The target is a bacterial MerR family transcriptional regulator.

Target sequence: MRTSDILKKLNIPRHKLYYLEQKGYIKPKRIPMGELEAREYSDEEFRKLELIWKYLQSGFKHKIAYEKAMEEMESPKLKLDPQPQKTGPTESKT

Starting nanobody, numbered sequentially along the chain: EVQLVESGGGLVQPGGSLRLSCAASGFTFNNYAMSWVRQAPGKGLEWVSYISLYGVAINYADSVKGRFTISRDNSKNTLYLQMNSLRAEDTASYYCARATFTGRRYDVWGQGTLVTVSS

Predicted structure:
């Protein structure tokens, strides 16, 4: 996924995206294109970016947003308990 | 008021297809990962599928891989489940569920939509 796809999908300002790369929080693959470089974002990097951007938009500073994103990304995928929780989803059925 | 409302359930023959929708309101939809969860009659909840905030990470239960497709349209605040090659074992009430902001559990659930797969 290229930079233009990232900007369109997340509506993240370009300067914020490049700042995250500058700080090492996001590490796209750089592909030489003659005198220019293209950036290619793996699905893993995009997953990190969507989480970082969530925490940034919530008012966290960059380092804390990165740390929270990495914590969430390293967590196991959400799994249901095999049995229903009593404080479960049905409280608002009416 | 935070709400999730499922629709698109019904009666279908084995091998058929259905598309479920989940309309979200009252919160910033693209800040939350979402799942489909089902409950067969007289059974417990079974997780079906997960989709991340912008759809980059997608996962399926083994029982539905290759037959079901989760998607979301953040501009329409809507979650989808395309169900193909339906089997009798897929008969259940289907719920959409919102993961918490930190992604640790599900905190908002819809009322469910019934899918019945029968000859």
């Amino acid at each position: 996924m290229r930079t233009s796809d990232i900007l369109k999908k997340l509506n993240i300002p370009r300067h914020k995206l490049y700042y995250l790369e500058q700080k090492g929080y996001i590490k796209p693959k750089r592909i030489p294109m003659g005198e220019l470089e293209a950036r290619e974002y793996s699905d893993e990097e995009f997953r990190k970016l969507e989480l970082i951007w969530k925490y940034l938009q919530s008012g966290f500073k960059h380092k804390i947003a990165y740390e929270k994103a990495m914590e969430e990304m390293e967590s196991p995928k959400l799994k249901l308990d095999p049995q229903p929780q009593k404080t479960g989803p049905t409280e608002s059925k009416t | 008021e935070v709400q999730l409302v499922e629709s698109g359930g019904g009666l279908v023959q084995p091998g058929g297809s259905l598309r479920l929708s989940c309309a979200a309101s009252g919160f910033t939809f693209n800040n939350y990962a979402m799942s489909w969860v089902r409950q067969a009659p007289g059974k417990g909840l079974e997780w079906v599928s997960y989709i991340s905030l912008y759809g980059v990470a997608i996962n399926y239960a083994d029982s539905v891989k290759g037959r079901f497709t989760i998607s979301r349209d953040n501009s329409k605040n809507t979650l989808y489940l395309q169900m193909n090659s339906l089997r009798a074992e897929d008969t259940a009430s289907y719920y959409c569920a919102r993961a918490t902001f930190t992604g640790r559990r599900y905190d908002v659930w819809g009322q469910g939509t019934l899918v019945t797969v029968s000859s």

Every structure and binding outcome described here is a computed prediction, not a measurement.

The V56→S replacement in the binder's CDR2 is predicted to reduce affinity for the target sharply. In the starting design, V56 rests against target D43 and F46, whereas the serine candidate cannot be placed reliably on the target. A small hydroxyl side chain is probably a poor substitute for nonpolar carbon beside a phenylalanine ring.

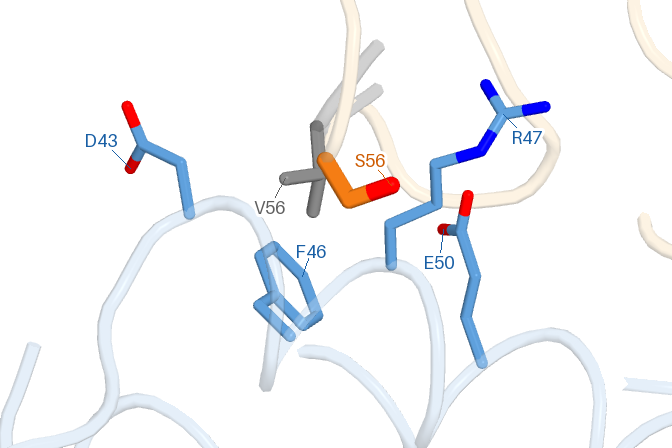
V56→S beside target D43, F46, R47 and E50, with the old side chain in gray, the new one in orange and target residues in blue. Only one of the repeated predictions is pictured each time, with dashes for its possible hydrogen bonds; a bond that most other predictions lack is treated as absent in the text.

G55→Y, when placed in the starting design, shifts predicted binding very unfavorably. This CDR2 glycine only grazes target E50, yet no dependable complex emerges with tyrosine. So faint a contact does not explain the loss; the loop may need a backbone shape that glycine adopts more easily.

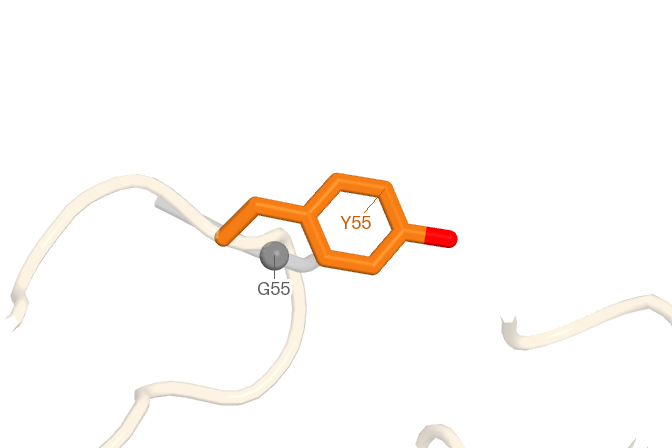
G55→Y, with no target residue near enough to be drawn.

The model suggests that F101→S, in CDR3, greatly hinders recognition of the target. F101 lies against target K54 and Y55 and forms a backbone hydrogen bond with K54; with serine, the binding mode becomes uncertain. Serine could still make a backbone bond, so the missing aromatic surface is the likelier cause.

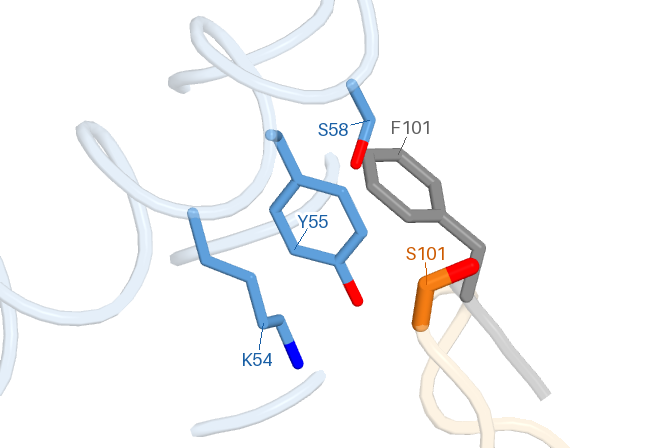
F101→S near target K54, Y55 and S58.

The computed effect of V56→G + T102→G is to reduce binding severely. The pair removes the valine that meets target D43 and F46, along with a CDR3 threonine that brushes target Y55 and E72, and leaves no credible docked arrangement. Lost packing and looser loops may both contribute, but their effects cannot be separated.

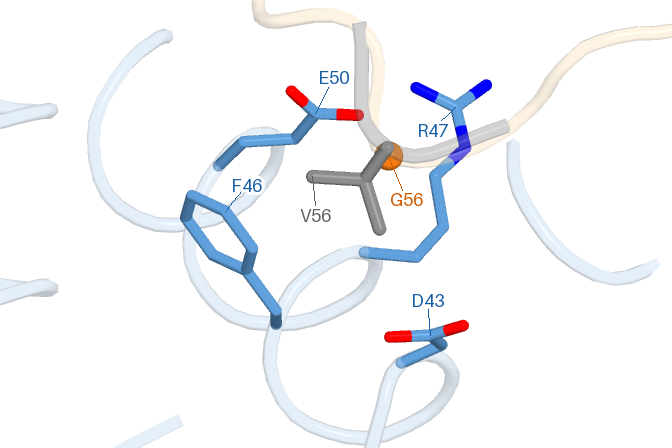
V56→G laid onto the earlier design's pose, with target D43, F46, R47 and E50.

The N31→W candidate is predicted to engage the target more strongly than the starting design does. In CDR1, asparagine contacts only target K54, while tryptophan extends to Q57 and S58 as well. Binder V56 also gains contact with target E50. The broad indole plausibly helps by covering more of the helix surface, and this candidate becomes the best design so far.

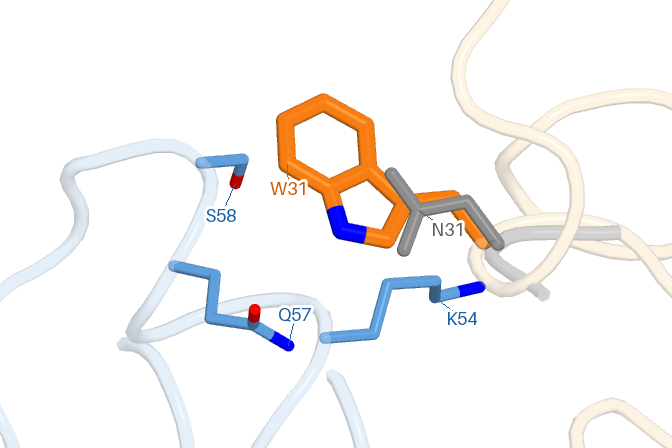
N31→W against target K54, Q57 and S58.

The T102→V replacement greatly reduces modelled affinity relative to that design. T102 sits at the fringe of target K54, Y55 and E72, and with valine the binder finds no well-defined position. Because the two side chains are similar in shape, the threonine hydroxyl may matter, either for these polar surroundings or for the conformation of CDR3.

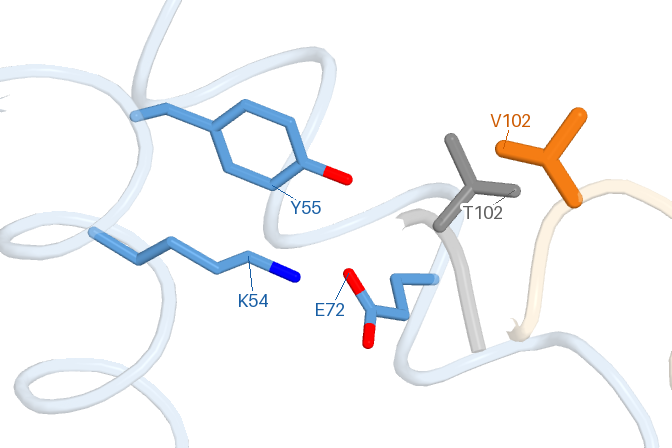
T102→V superimposed on the earlier design's pose, near target K54, Y55 and E72.

L53→D, introduced into CDR2 of the best design so far, causes a large unfavorable shift in predicted binding. Leucine nestles among target E50, L51 and K54, whereas aspartate yields no trustworthy complex. It presumably gives up nonpolar packing while bringing a negative charge close to the target's glutamate.

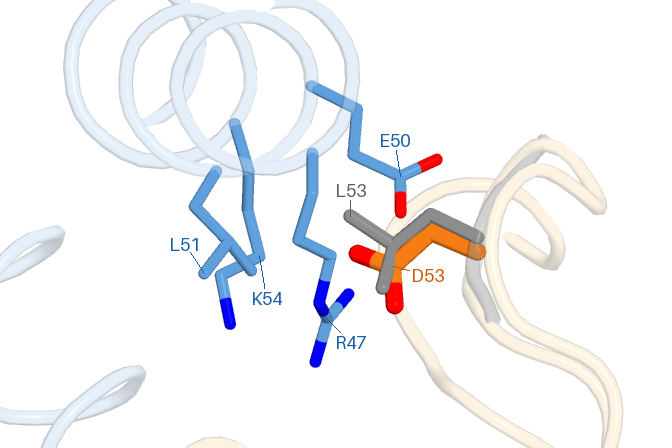
L53→D laid onto the earlier design's pose, among target R47, E50, L51 and K54.

The model suggests that I58→T enhances recognition of the target. Neither residue at this CDR2 position makes a lasting target contact, but the neighbouring contacts change. Binder Y54 gains target F46 and binder V56 gains target K9, while target E50 loses its hydrogen bonds with binder S52 and Y54 and its packing with V56. The benefit therefore appears indirect, perhaps a resettling of the loop, and T58 is carried forward with W31.

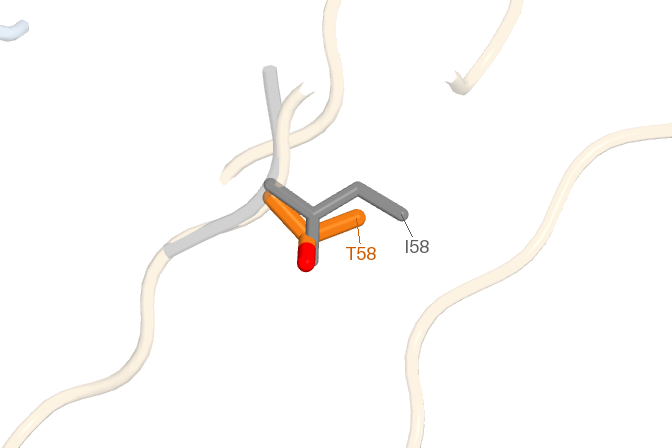
I58→T, with no target residue within drawing distance.

What S52→T + A57→M does is boost predicted binding. S52 only skims target E50, and A57 has no persistent partner. In their place, T52 meets target R47 and M57 lies along target D43 and R47; binder F101 also picks up target S58. Added nonpolar surface may suit the aliphatic stem of the arginine, although neither CDR2 replacement can be credited alone. Both join the best design so far.

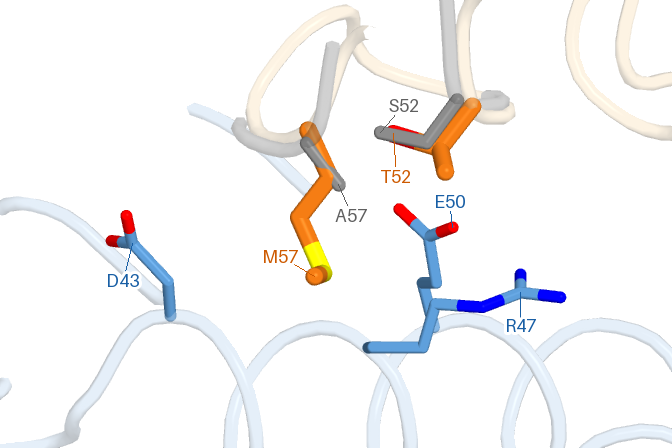
S52→T + A57→M beside target D43, R47 and E50.

The V56→Y candidate is expected to engage the target far less strongly than the best design so far. Valine now touches target M1, K9, D43 and F46. Tyrosine retains M1, K9 and F46 but loses D43, as does the neighbouring binder M57, which suggests that the large ring displaces this part of the loop.

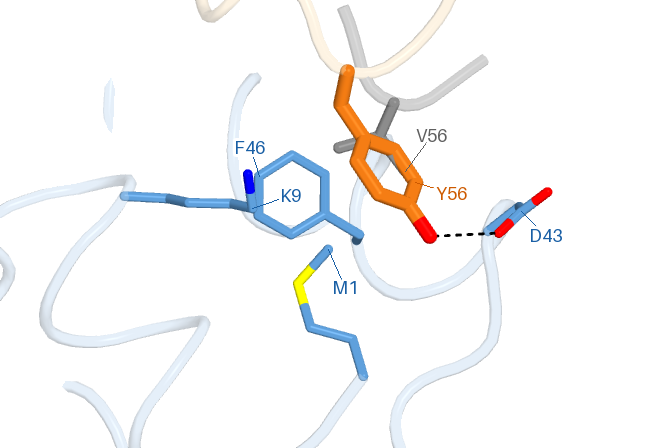
V56→Y among target M1, K9, D43 and F46.

The F101→W replacement is predicted to reduce affinity steeply. Phenylalanine fits against target K54, Y55 and S58 with its backbone bond to K54 intact, but the tryptophan candidate has no reliable placement. Taken with the serine result, this points to a site that prefers a ring of phenylalanine's size and shape.

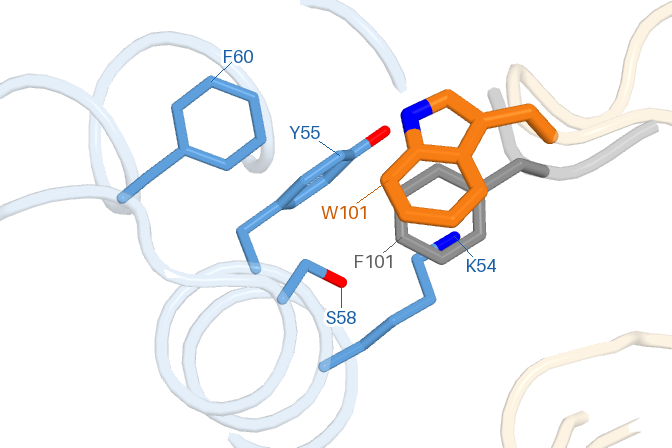
F101→W near target K54, Y55, S58 and F60.

W31→R + G103→I, when placed in the best design so far, shifts computed binding very unfavorably. W31 covers target K54, Q57 and S58, and G103 in CDR3 lightly touches target E72 and L78; after the changes, the complex is poorly defined. Arginine may be repelled by the target's lysine, and isoleucine may strain the loop, so either could be responsible.

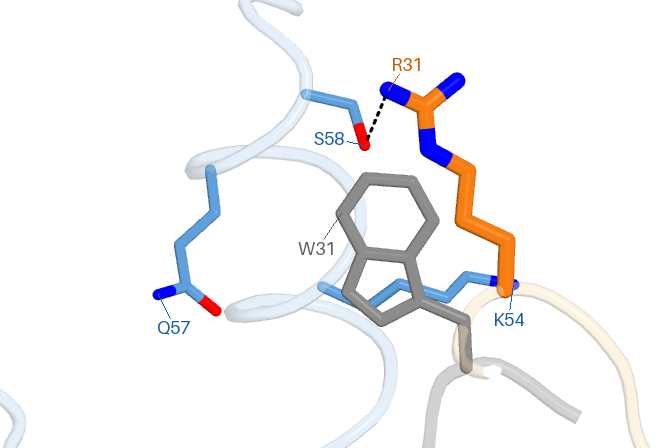
W31→R beside target K54, Q57 and S58.

The model suggests that Y54→F, in CDR2, hinders recognition of the target. Both rings contact target K9, L10, F46 and E50, and phenylalanine adds a backbone hydrogen bond to E50. Elsewhere, a salt bridge between binder R105 and target D81 disappears. The missing hydroxyl may matter at this partly charged patch, but the local contacts do not account for the decline.

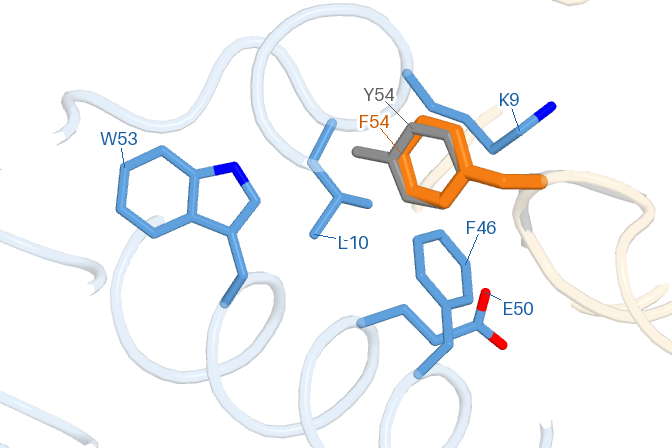
Y54→F with target K9, L10, F46, E50 and W53.

The predicted effect of T52→H is to reduce binding substantially. Threonine leans on target R47, while histidine leaves the binder without a convincing orientation. Its ring may be too bulky for a position that accommodates serine and threonine.

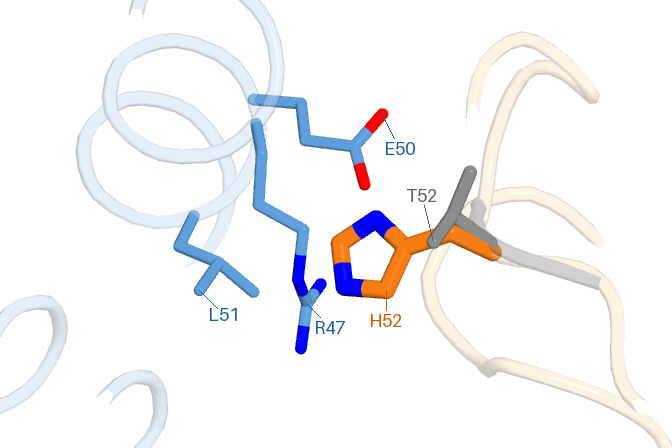
T52→H superimposed on the earlier design's pose, near target R47, E50 and L51.

The Y54→W candidate is predicted to engage the target about as strongly as the best design so far, which therefore keeps its tyrosine. Tryptophan preserves the contacts with target K9, L10, F46 and E50 and adds a backbone hydrogen bond to E50, while binder W31 gains a hydrogen bond to target Q57. The bridge from binder R105 to target D81 is again lost, so that loss alone need not be costly. An aromatic side chain bearing a polar group may suit this position better than phenylalanine does.

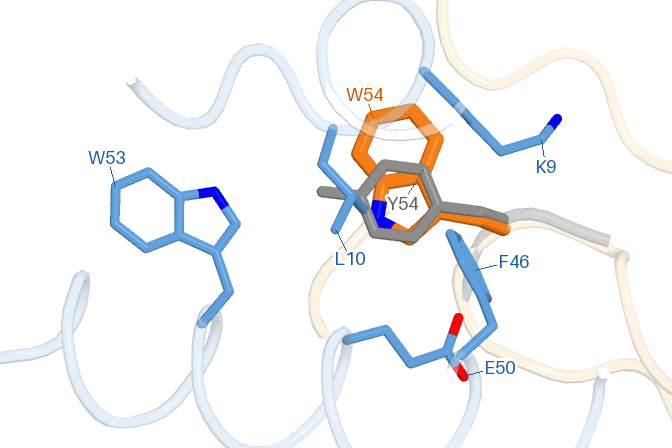
Y54→W with target K9, L10, F46, E50 and W53.

The V56→I + R104→L replacements reduce modelled affinity for the target. Isoleucine keeps valine's contacts with target D43 and F46 but gives up M1 and K9. In CDR3, leucine exchanges arginine's salt bridge to target E71 for glancing contact with target S75 and L78. Binder R105 also loses its bridge to target D81, although binder Y54 regains a backbone hydrogen bond to target E50. Lost charge pairing is a plausible cause, but it cannot be separated from the altered packing.

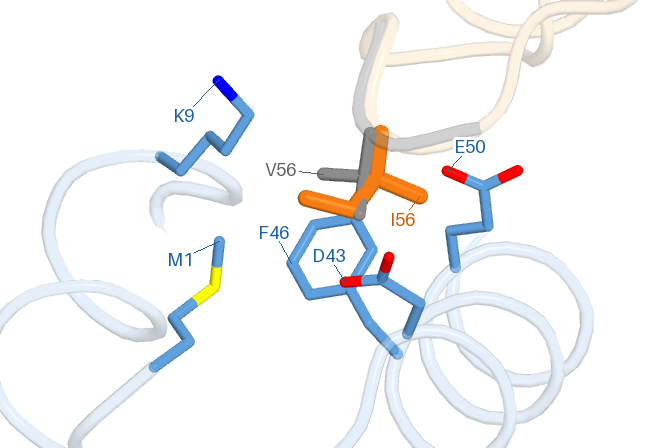
V56→I among target M1, K9, D43, F46 and E50.

The best design overall carries N31→W + S52→T + A57→M + I58→T. It is predicted to bind far better than the starting nanobody, and its modelled interface is moderately confident.

Final sequence: EVQLVESGGGLVQPGGSLRLSCAASGFTFNWYAMSWVRQAPGKGLEWVSYITLYGVMTNYADSVKGRFTISRDNSKNTLYLQMNSLRAEDTASYYCARATFTGRRYDVWGQGTLVTVSS

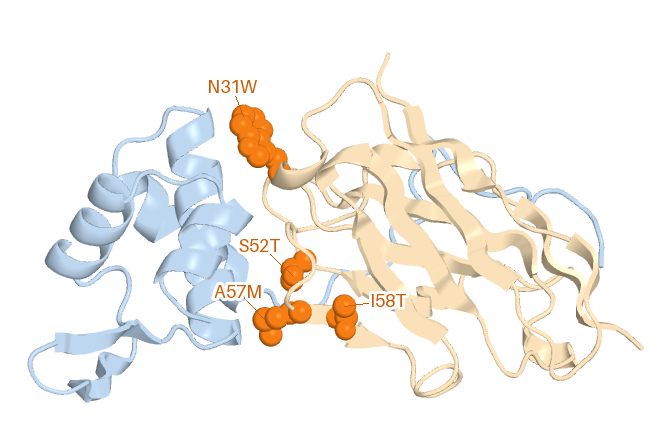
The whole final complex, with the target in pale blue, the binder in pale orange and side chains that differ from the start as orange spheres.

Against this target, the predictions favor closely fitted aromatic and nonpolar side chains along the helical surface from target D43 to S58. The binder benefits from tryptophan at position 31 over target K54, Q57 and S58, and from phenylalanine at 101 against target K54, Y55 and S58. In CDR2, they favor leucine at 53, tyrosine or tryptophan at 54, glycine at 55 and a compact valine at 56. Binder T52 and M57 are favored as a pair beside target R47, with T58 apparently helping indirectly.

Around this core, the favored design pairs binder R104 and R105 with target E71 and D81. Binder V37, W47, Y50, Y95 and Y106 meet target loop residues L78, L80 and P89, although no candidate tests these packing positions. The predictions argue against small polar or acidic residues at the binder's nonpolar contacts, against larger rings at 52, 55, 56 and 101, and against removing the hydroxyl of Y54 or T102. Extra bulk is favored where it reaches new target surface, as at position 31, and is best avoided where the existing side chain already appears to fit.